Mutating a nanobody against a universal stress protein

The target is a universal stress protein from Alphaproteobacteria: MFKKILHANDGSEGAFRALAEAIEIAKLHGAELHMVSVEEIQWMPGSREEVIGEKELKNHRFEDAIKRAKRQAKKQKLEITTHLLIGHPVKAISEFAKQKGFDVLVIGYVGHSRLHDMLIGGTAERLVRLAPCTVIVVK

The starting binder is a nanobody: QVQLAESGGGLVQPGGSLRLSCSASGGDSYIGIMGWYRQAPGKQRELVASIIVWDSDDTNYADSVKGRFTISRDNVEKRVYLEMNNLKPEDTAVYYCNARDFEGQYWGQGTQVTVSS

Co-folded model of the target and the binder:
Amino acid sequence: MFKKILHANDGSEGAFRALAEAIEIAKLHGAELHMVSVEEIQWMPGSREEVIGEKELKNHRFEDAIKRAKRQAKKQKLEITTHLLIGHPVKAISEFAKQKGFDVLVIGYVGHSRLHDMLIGGTAERLVRLAPCTVIVVK
Amino acid sequence: QVQLAESGGGLVQPGGSLRLSCSASGGDSYIGIMGWYRQAPGKQRELVASIIVWDSDDTNYADSVKGRFTISRDNVEKRVYLEMNNLKPEDTAVYYCNARDFEGQYWGQGTQVTVSS
Repeated sequence: MFKKILHANDGSEGAFRALAEAIEIAKLHGAELHMVSVEEIQWMPGSREEVIGEKELKNHRFEDAIKRAKRQAKKQKLEITTHLLIGHPVKAISEFAKQKGFDVLVIGYVGHSRLHDMLIGGTAERLVRLAPCTVIVVK
Repeated sequence: QVQLAESGGGLVQPGGSLRLSCSASGGDSYIGIMGWYRQAPGKQRELVASIIVWDSDDTNYADSVKGRFTISRDNVEKRVYLEMNNLKPEDTAVYYCNARDFEGQYWGQGTQVTVSS
């Protein structure tokens, strides 16, 4: 029985279709619903501090996605807890799900990222293989 | 509010080893990067090593410490370690733990490392 649900969201429309399903599953099971987004930081030779600089951290791209997700869950009378991580999407989501004891991971089949792929087949496929829990892929 | 606690500094002879530890506590902030900086007398604070918390294979080292120092983290807690091997007199400094989230940076109070005969 699903009690603690994690939804990974990269800001794409496919991610929000997956969120809609995650909300329905959470309602049906009376489960906690959490959403996670992962910001990637790339290291550049000789300038790693400058790449990770405050500008990128302060201007994280998921602010609108988080607001949208909270509005969507509120319309269904469901509280959603949101998380923002730094790291590689597959590694970070997998480790977060394990460390926080999530029962199920809900992801979109198609995703999109300008910095690195949470994309089609690659990210979803690796999460299906590597996540420490049941994975639901929403098409 | 995030608080950082360092330990493990001290006096050591050249060629010796030390292990620094730093733990983050307090607040609900989501720390994404942890690391170590050092400041020697009369010099600016410089990066020694850093690690991305949710991607612990992603580490960064100053050229002067590569191959001698190793940063690692506890996989369940926001705690990081700096293993310092083959220490040299030029490694003498106050070592500061640093943590970063999307709100800003946090600093420890520092721990003295002295490499001397």

Both chains are numbered sequentially, without an antibody numbering scheme. The site spans a target strand (L84 to I86), the following loop and helix (G87 to Q99), and a stretch around target W43 and L57. Every structure and binding effect described here comes from computation rather than experiment. Each trial mutates the incumbent, the best design so far.

Trial 1 changes D to N at position 58 in CDR2, where the aspartate grazes target W43. The variant is predicted to be better able to bind and becomes the incumbent. The asparagine only brushes target M44, while binder Q105 gains a hydrogen bond to target E54. The local contacts do not explain the gain.

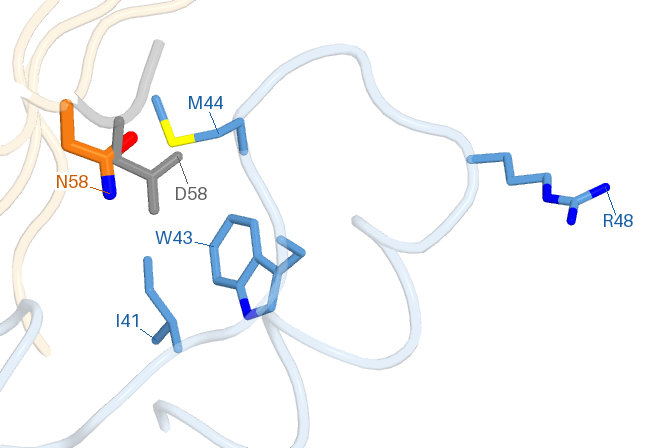
D to N at position 58 near target W43 and M44, with the old side chain gray, the new one orange and target residues blue. In every panel, a dashed line is a polar contact in that particular model; the description keeps to bonds found in a majority of the models.

Trial 2 changes F to W at position 102 in CDR3, where the phenylalanine lies against target E39, L57, H60, L84, L85 and I86. The swap is expected to make a weaker binder and is dropped. Tryptophan hydrogen-bonds to target H60 but loses E39, L85 and I86, and the bond from binder Q105 disappears. In this setting, the larger ring seems to fit the strand less well.

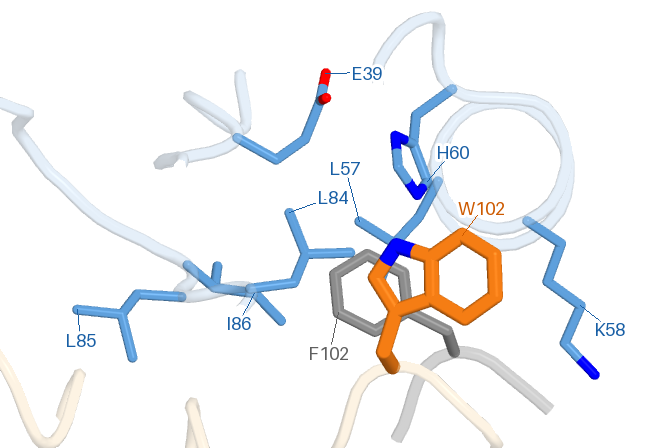
F to W at position 102 near target L57, H60, L84 and I86.

Trial 3 changes D to N at position 55 in CDR2. The aspartate hydrogen-bonds to the backbone of target H88 and rests against target K91. Predicted binding comes out far weaker than for the incumbent, which stays. The variant cannot be placed reliably, but since asparagine is similar in size, the lost negative charge beside the lysine is a likely cause.

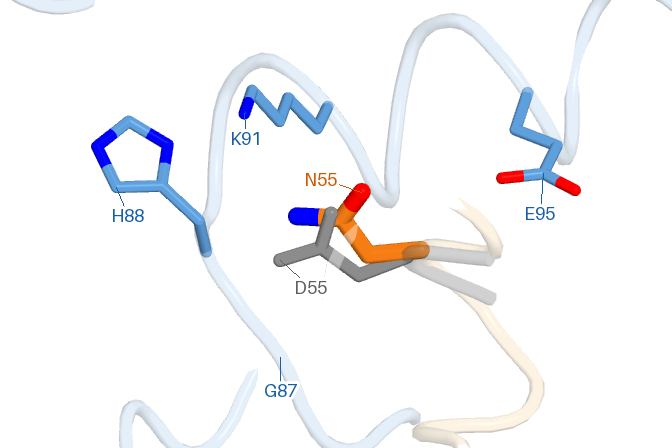
D to N at position 55, laid onto the earlier design's pose near target H88 and K91.

Trial 4 combines I to Y at position 52, D to Q at position 55 and N to L at position 58. Binder I52 contacts target I41, M44 and I86, binder D55 holds target H88 and K91, and binder N58 skims target M44. The complex is predicted to form far less readily, and the set is discarded. No dependable pose emerges, and the three effects cannot be separated.

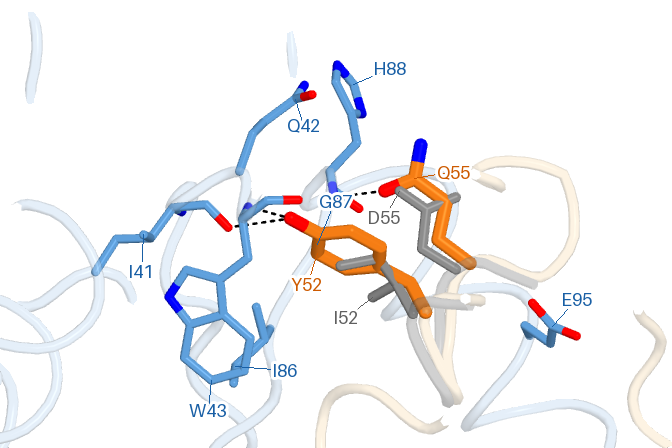
I to Y at position 52 and D to Q at position 55 near target I41, I86 and H88.

Trial 5 changes F to H at position 102, replacing the ring that lies across target L57 and the strand. The variant is predicted to be less able to bind, so phenylalanine stays. Its placement is uncertain, but a smaller, more polar ring probably suits these leucine and isoleucine neighbors poorly.

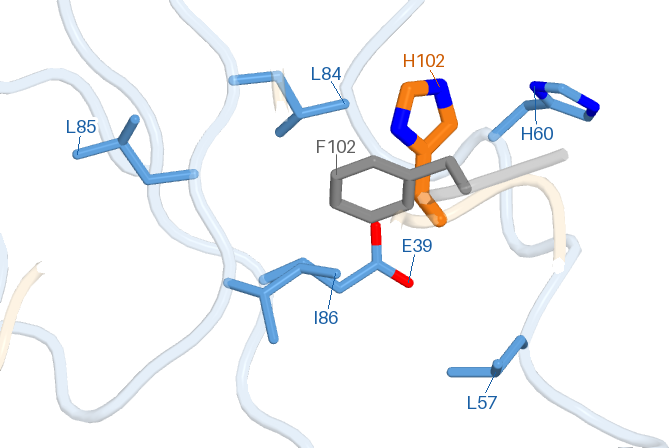
F to H at position 102 near target L57, L84 and I86.

Trial 6 pairs G to S at position 32 in CDR1 with D to N at position 55. The glycine just reaches target I86, and the aspartate meets target H88 and K91. The pair is expected to make a far weaker binder and is dropped. No clear pose results. The mutation at position 55 does comparable damage alone, so little can be inferred about serine.

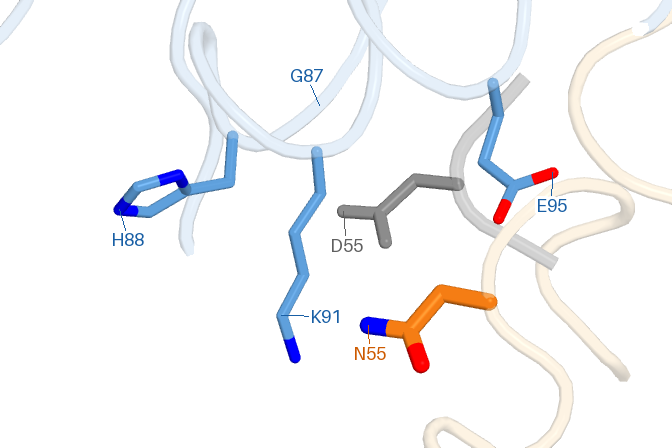
D to N at position 55 near target G87, H88 and K91.

Trial 7 combines G to P at position 32 with two CDR2 mutations, W to L at position 54 and T to I at position 59. The glycine and threonine lightly touch target I86 and M44, respectively. The tryptophan covers target L85, A92, E95, F96 and Q99, with a backbone hydrogen bond to A92. Modelled binding comes out stronger, and all three mutations enter the incumbent.

The pose shifts. Proline presses on target I86, leucine keeps the tryptophan's contacts except Q99 and the hydrogen bond, and isoleucine grazes target W43. Binder Y30 gains target L85 and a hydrogen bond to the I86 backbone, and binder E46 meets target R48, while contacts with target M44 and P45 are lost. A closer fit along the strand may explain the gain, but no single mutation can be credited.

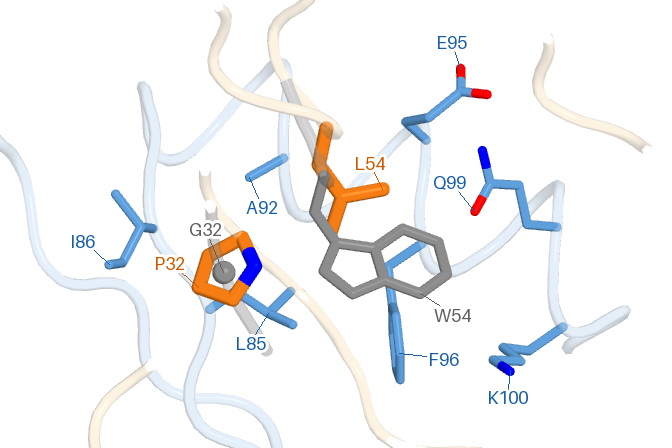
W to L at position 54 and G to P at position 32 near target L85, I86 and F96.

Trial 8 changes R to N at position 100, E to R at position 103 and G to D at position 104, all in CDR3. Only the original arginine has a steady contact, a salt bridge to target E50. The complex is predicted to form far less readily, so the incumbent stays. The pose is unresolved. Losing the bridge may matter, as may replacing a flexible glycine.

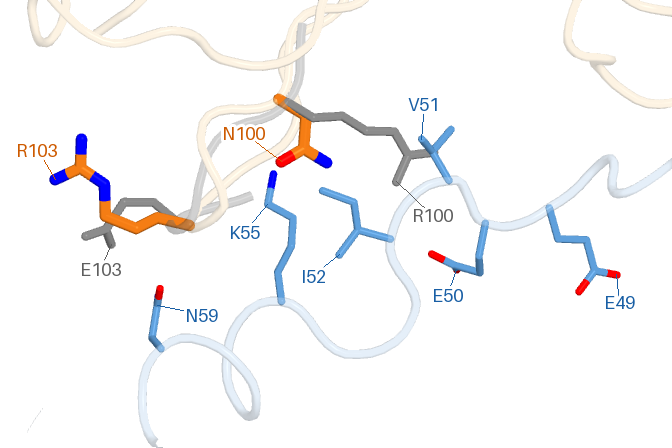
R to N at position 100 and E to R at position 103, laid onto the earlier design's pose near target E50 and K55.

Trial 9 changes F to W at position 102, where the phenylalanine now touches target L84 and I86. The swap is expected to make an about equally good binder and is not kept. Tryptophan adds target L57, and binder D57 gains a salt bridge to target K91, but binder R100 loses its bridge to target E50. These changes may offset each other.

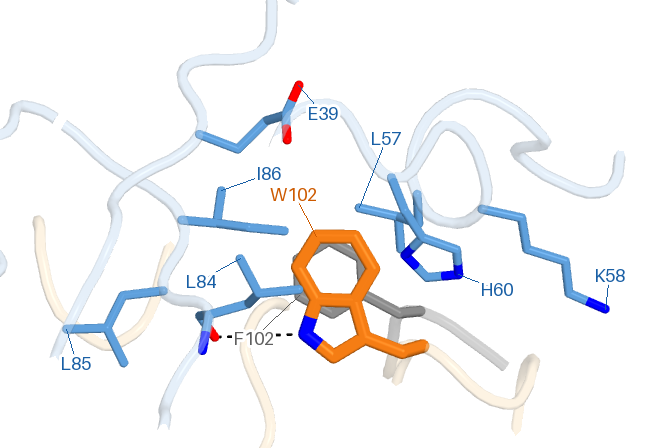
F to W at position 102 near target L57, L84 and I86.

Trial 10 changes I to L at position 52, which sits against target I41, W43 and I86. Computed binding comes out weaker, and isoleucine stays. Leucine touches the same residues, while binder D57 gains its bridge to target K91 and binder E46 loses target R48. The contacts give no clear explanation, though isoleucine's branching may fit better.

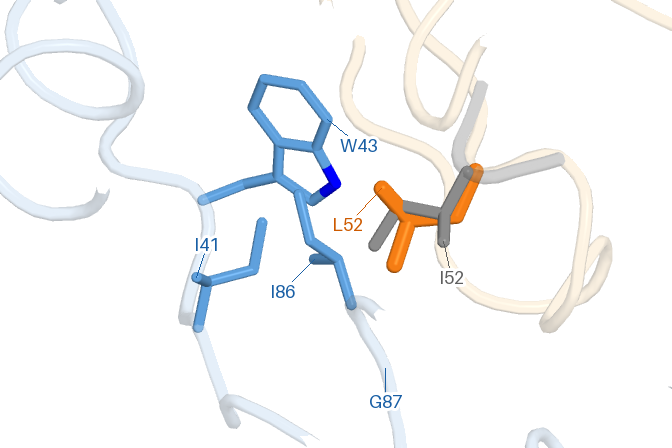
I to L at position 52 near target I41, W43 and I86.

Trial 11 changes N to L at position 58, where the asparagine now rests on target W43 and hydrogen-bonds to it. The complex is predicted to form far less readily, so asparagine stays. The pose shifts: leucine and binder I52 meet target M44, while binder S50 and I52 lose target W43. Leucine's side chain cannot make the hydrogen bond, which may help align CDR2.

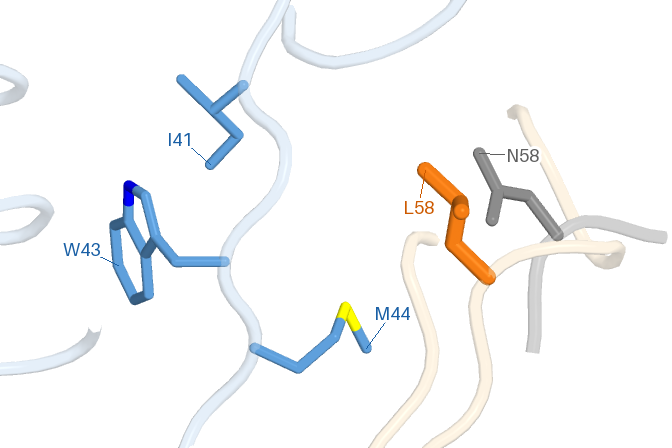
N to L at position 58 near target W43 and M44.

Trial 12 combines L to F at position 54, D to E at position 55 and D to W at position 101. The leucine contacts target L85, A92, E95 and F96. Binder D55 bonds to the target H88 backbone and forms a salt bridge with target K91, while binder D101 has no steady partner. The variant is predicted to be far less able to bind and is discarded. It has no reliable pose. Glutamate keeps the charge but may reach too far, although either larger ring could also be responsible.

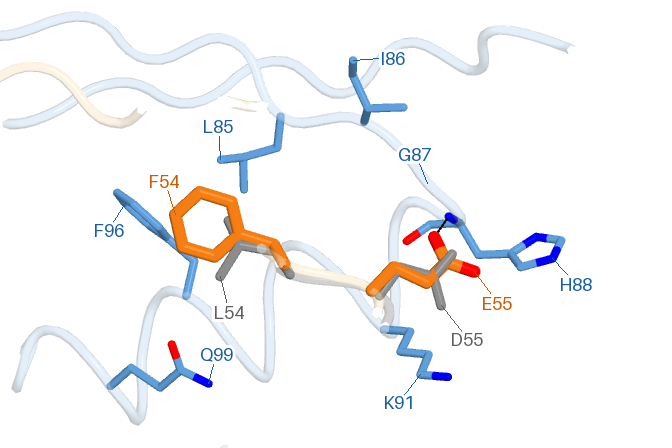
L to F at position 54 and D to E at position 55 near target H88, K91 and F96.

Trial 13 combines I to Y at position 52, L to F at position 54 and D to Q at position 55. Together, the old residues span the target from I41 and W43 across the strand to K91 and F96. The swaps are expected to make a far weaker binder and are dropped. The geometry is uncertain, with crowding and lost charge both plausible causes.

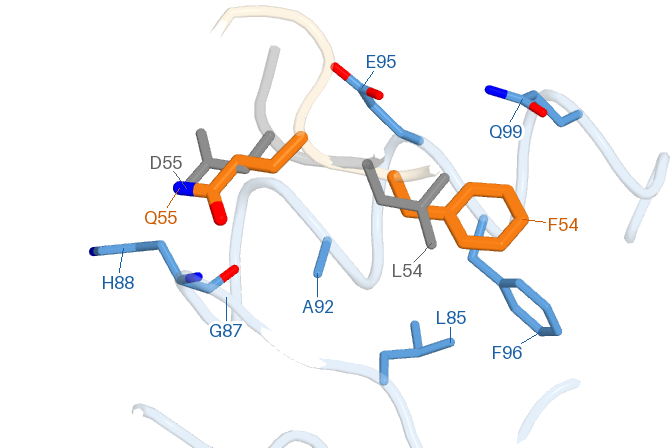
L to F at position 54 and D to Q at position 55 near target L85, H88 and F96.

Trial 14 pairs D to T at position 101 with F to W at position 102. The aspartate lacks a lasting contact, and the phenylalanine touches target L84 and I86. Predicted binding comes out stronger, and the pair joins the incumbent. Tryptophan contacts target L57, H60, L84 and I86 and hydrogen-bonds to the L84 backbone, while threonine grazes L57. Binder D57 gains the bridge to target K91, and binder E46 loses target R48. Since tryptophan alone is about neutral in trial 9, threonine may help the loop seat the ring.

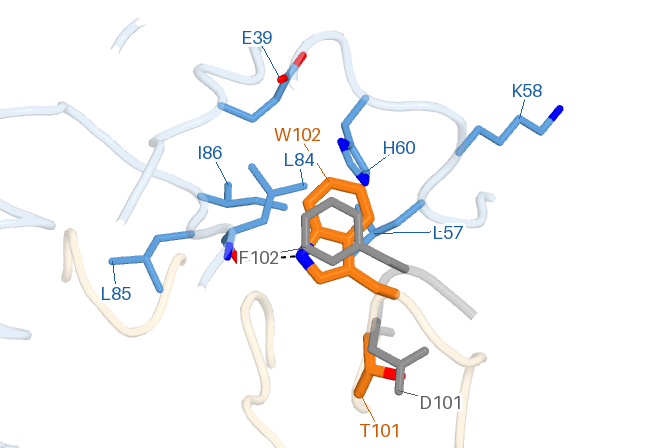
F to W at position 102 and D to T at position 101 near target L57, H60 and L84.

Trial 15 pairs P to V at position 32 with W to F at position 102. Both old residues touch target L57 and I86, and the tryptophan also holds H60 and L84. The complex is predicted to form far less readily, so the incumbent stays. Valine trades target L57 for L85, and phenylalanine packs broadly but lacks the hydrogen bond. Binder Y30 gives up its bond to the target I86 backbone and gains target F96, Q99 and K100. Losing these bonds to the strand may explain the drop.

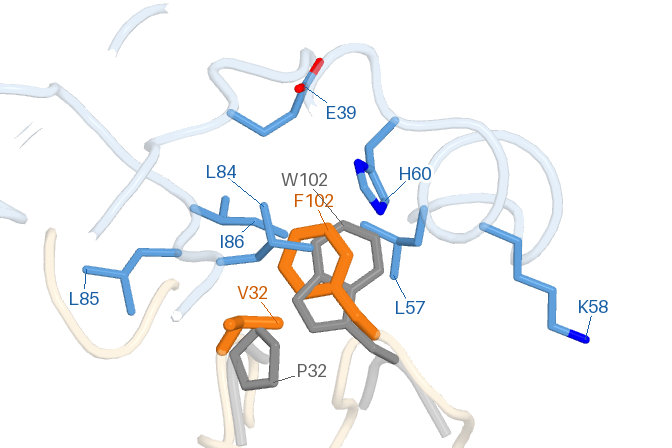
W to F at position 102 and P to V at position 32 near target L57, L84, L85 and I86.

Trial 16 combines Y to N at position 30, I to R at position 52 and D to E at position 55. The tyrosine holds target L85 and I86, the isoleucine target W43 and I86, and the aspartate target G87, H88 and K91. The variant is predicted to be far less able to bind and is discarded. No trustworthy pose is available. Placing arginine's charge on a nonpolar patch is one possible cause among several.

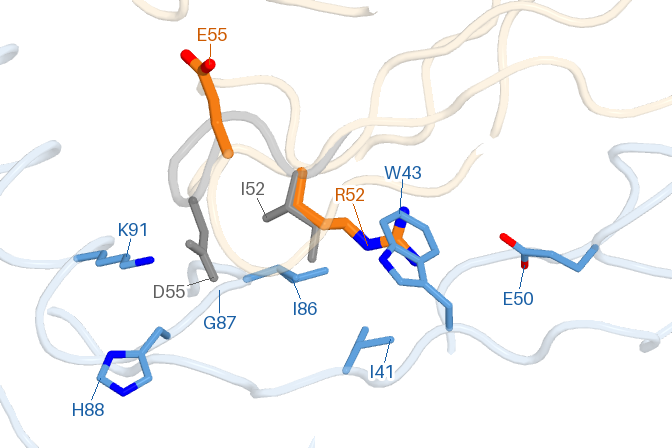
I to R at position 52 and D to E at position 55, laid onto the earlier design's pose near target W43, I86 and K91.

The best design is the incumbent from trial 14, carrying the new residues P32, L54, N58, I59, T101 and W102. It is predicted to bind far better than the start, with moderate confidence in the modelled interface.

Its sequence is: QVQLAESGGGLVQPGGSLRLSCSASGGDSYIPIMGWYRQAPGKQRELVASIIVLDSDNINYADSVKGRFTISRDNVEKRVYLEMNNLKPEDTAVYYCNARTWEGQYWGQGTQVTVSS

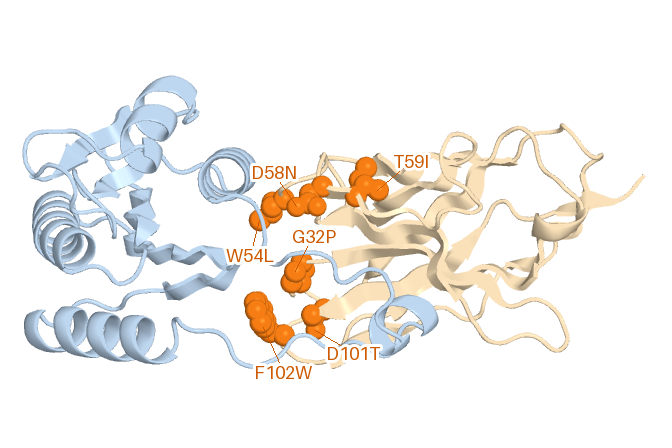
The whole final complex, with the target pale blue, the binder pale orange and side chains that differ from the start as orange spheres.

The predictions favor a binder that covers the target strand from L84 to I86 with nonpolar side chains and hydrogen-bonds to its backbone. Binder Y30, P32, I52, L54 and W102 share this work, with W102 favored when T101 accompanies it. Around them, the models favor a short acidic residue at binder position 55 for target H88 and K91, and an amide at position 58 for target W43. They also retain salt bridges from binder D57 to target K91 and from binder R100 to target E50.

The predictions disfavor asparagine at binder position 55, leucine at 52 or 58, and histidine at 102. Every variant that replaces D55 fares far worse. Tyrosine or arginine at 52 and phenylalanine at 54 appear only in such variants, so their own effects remain unknown.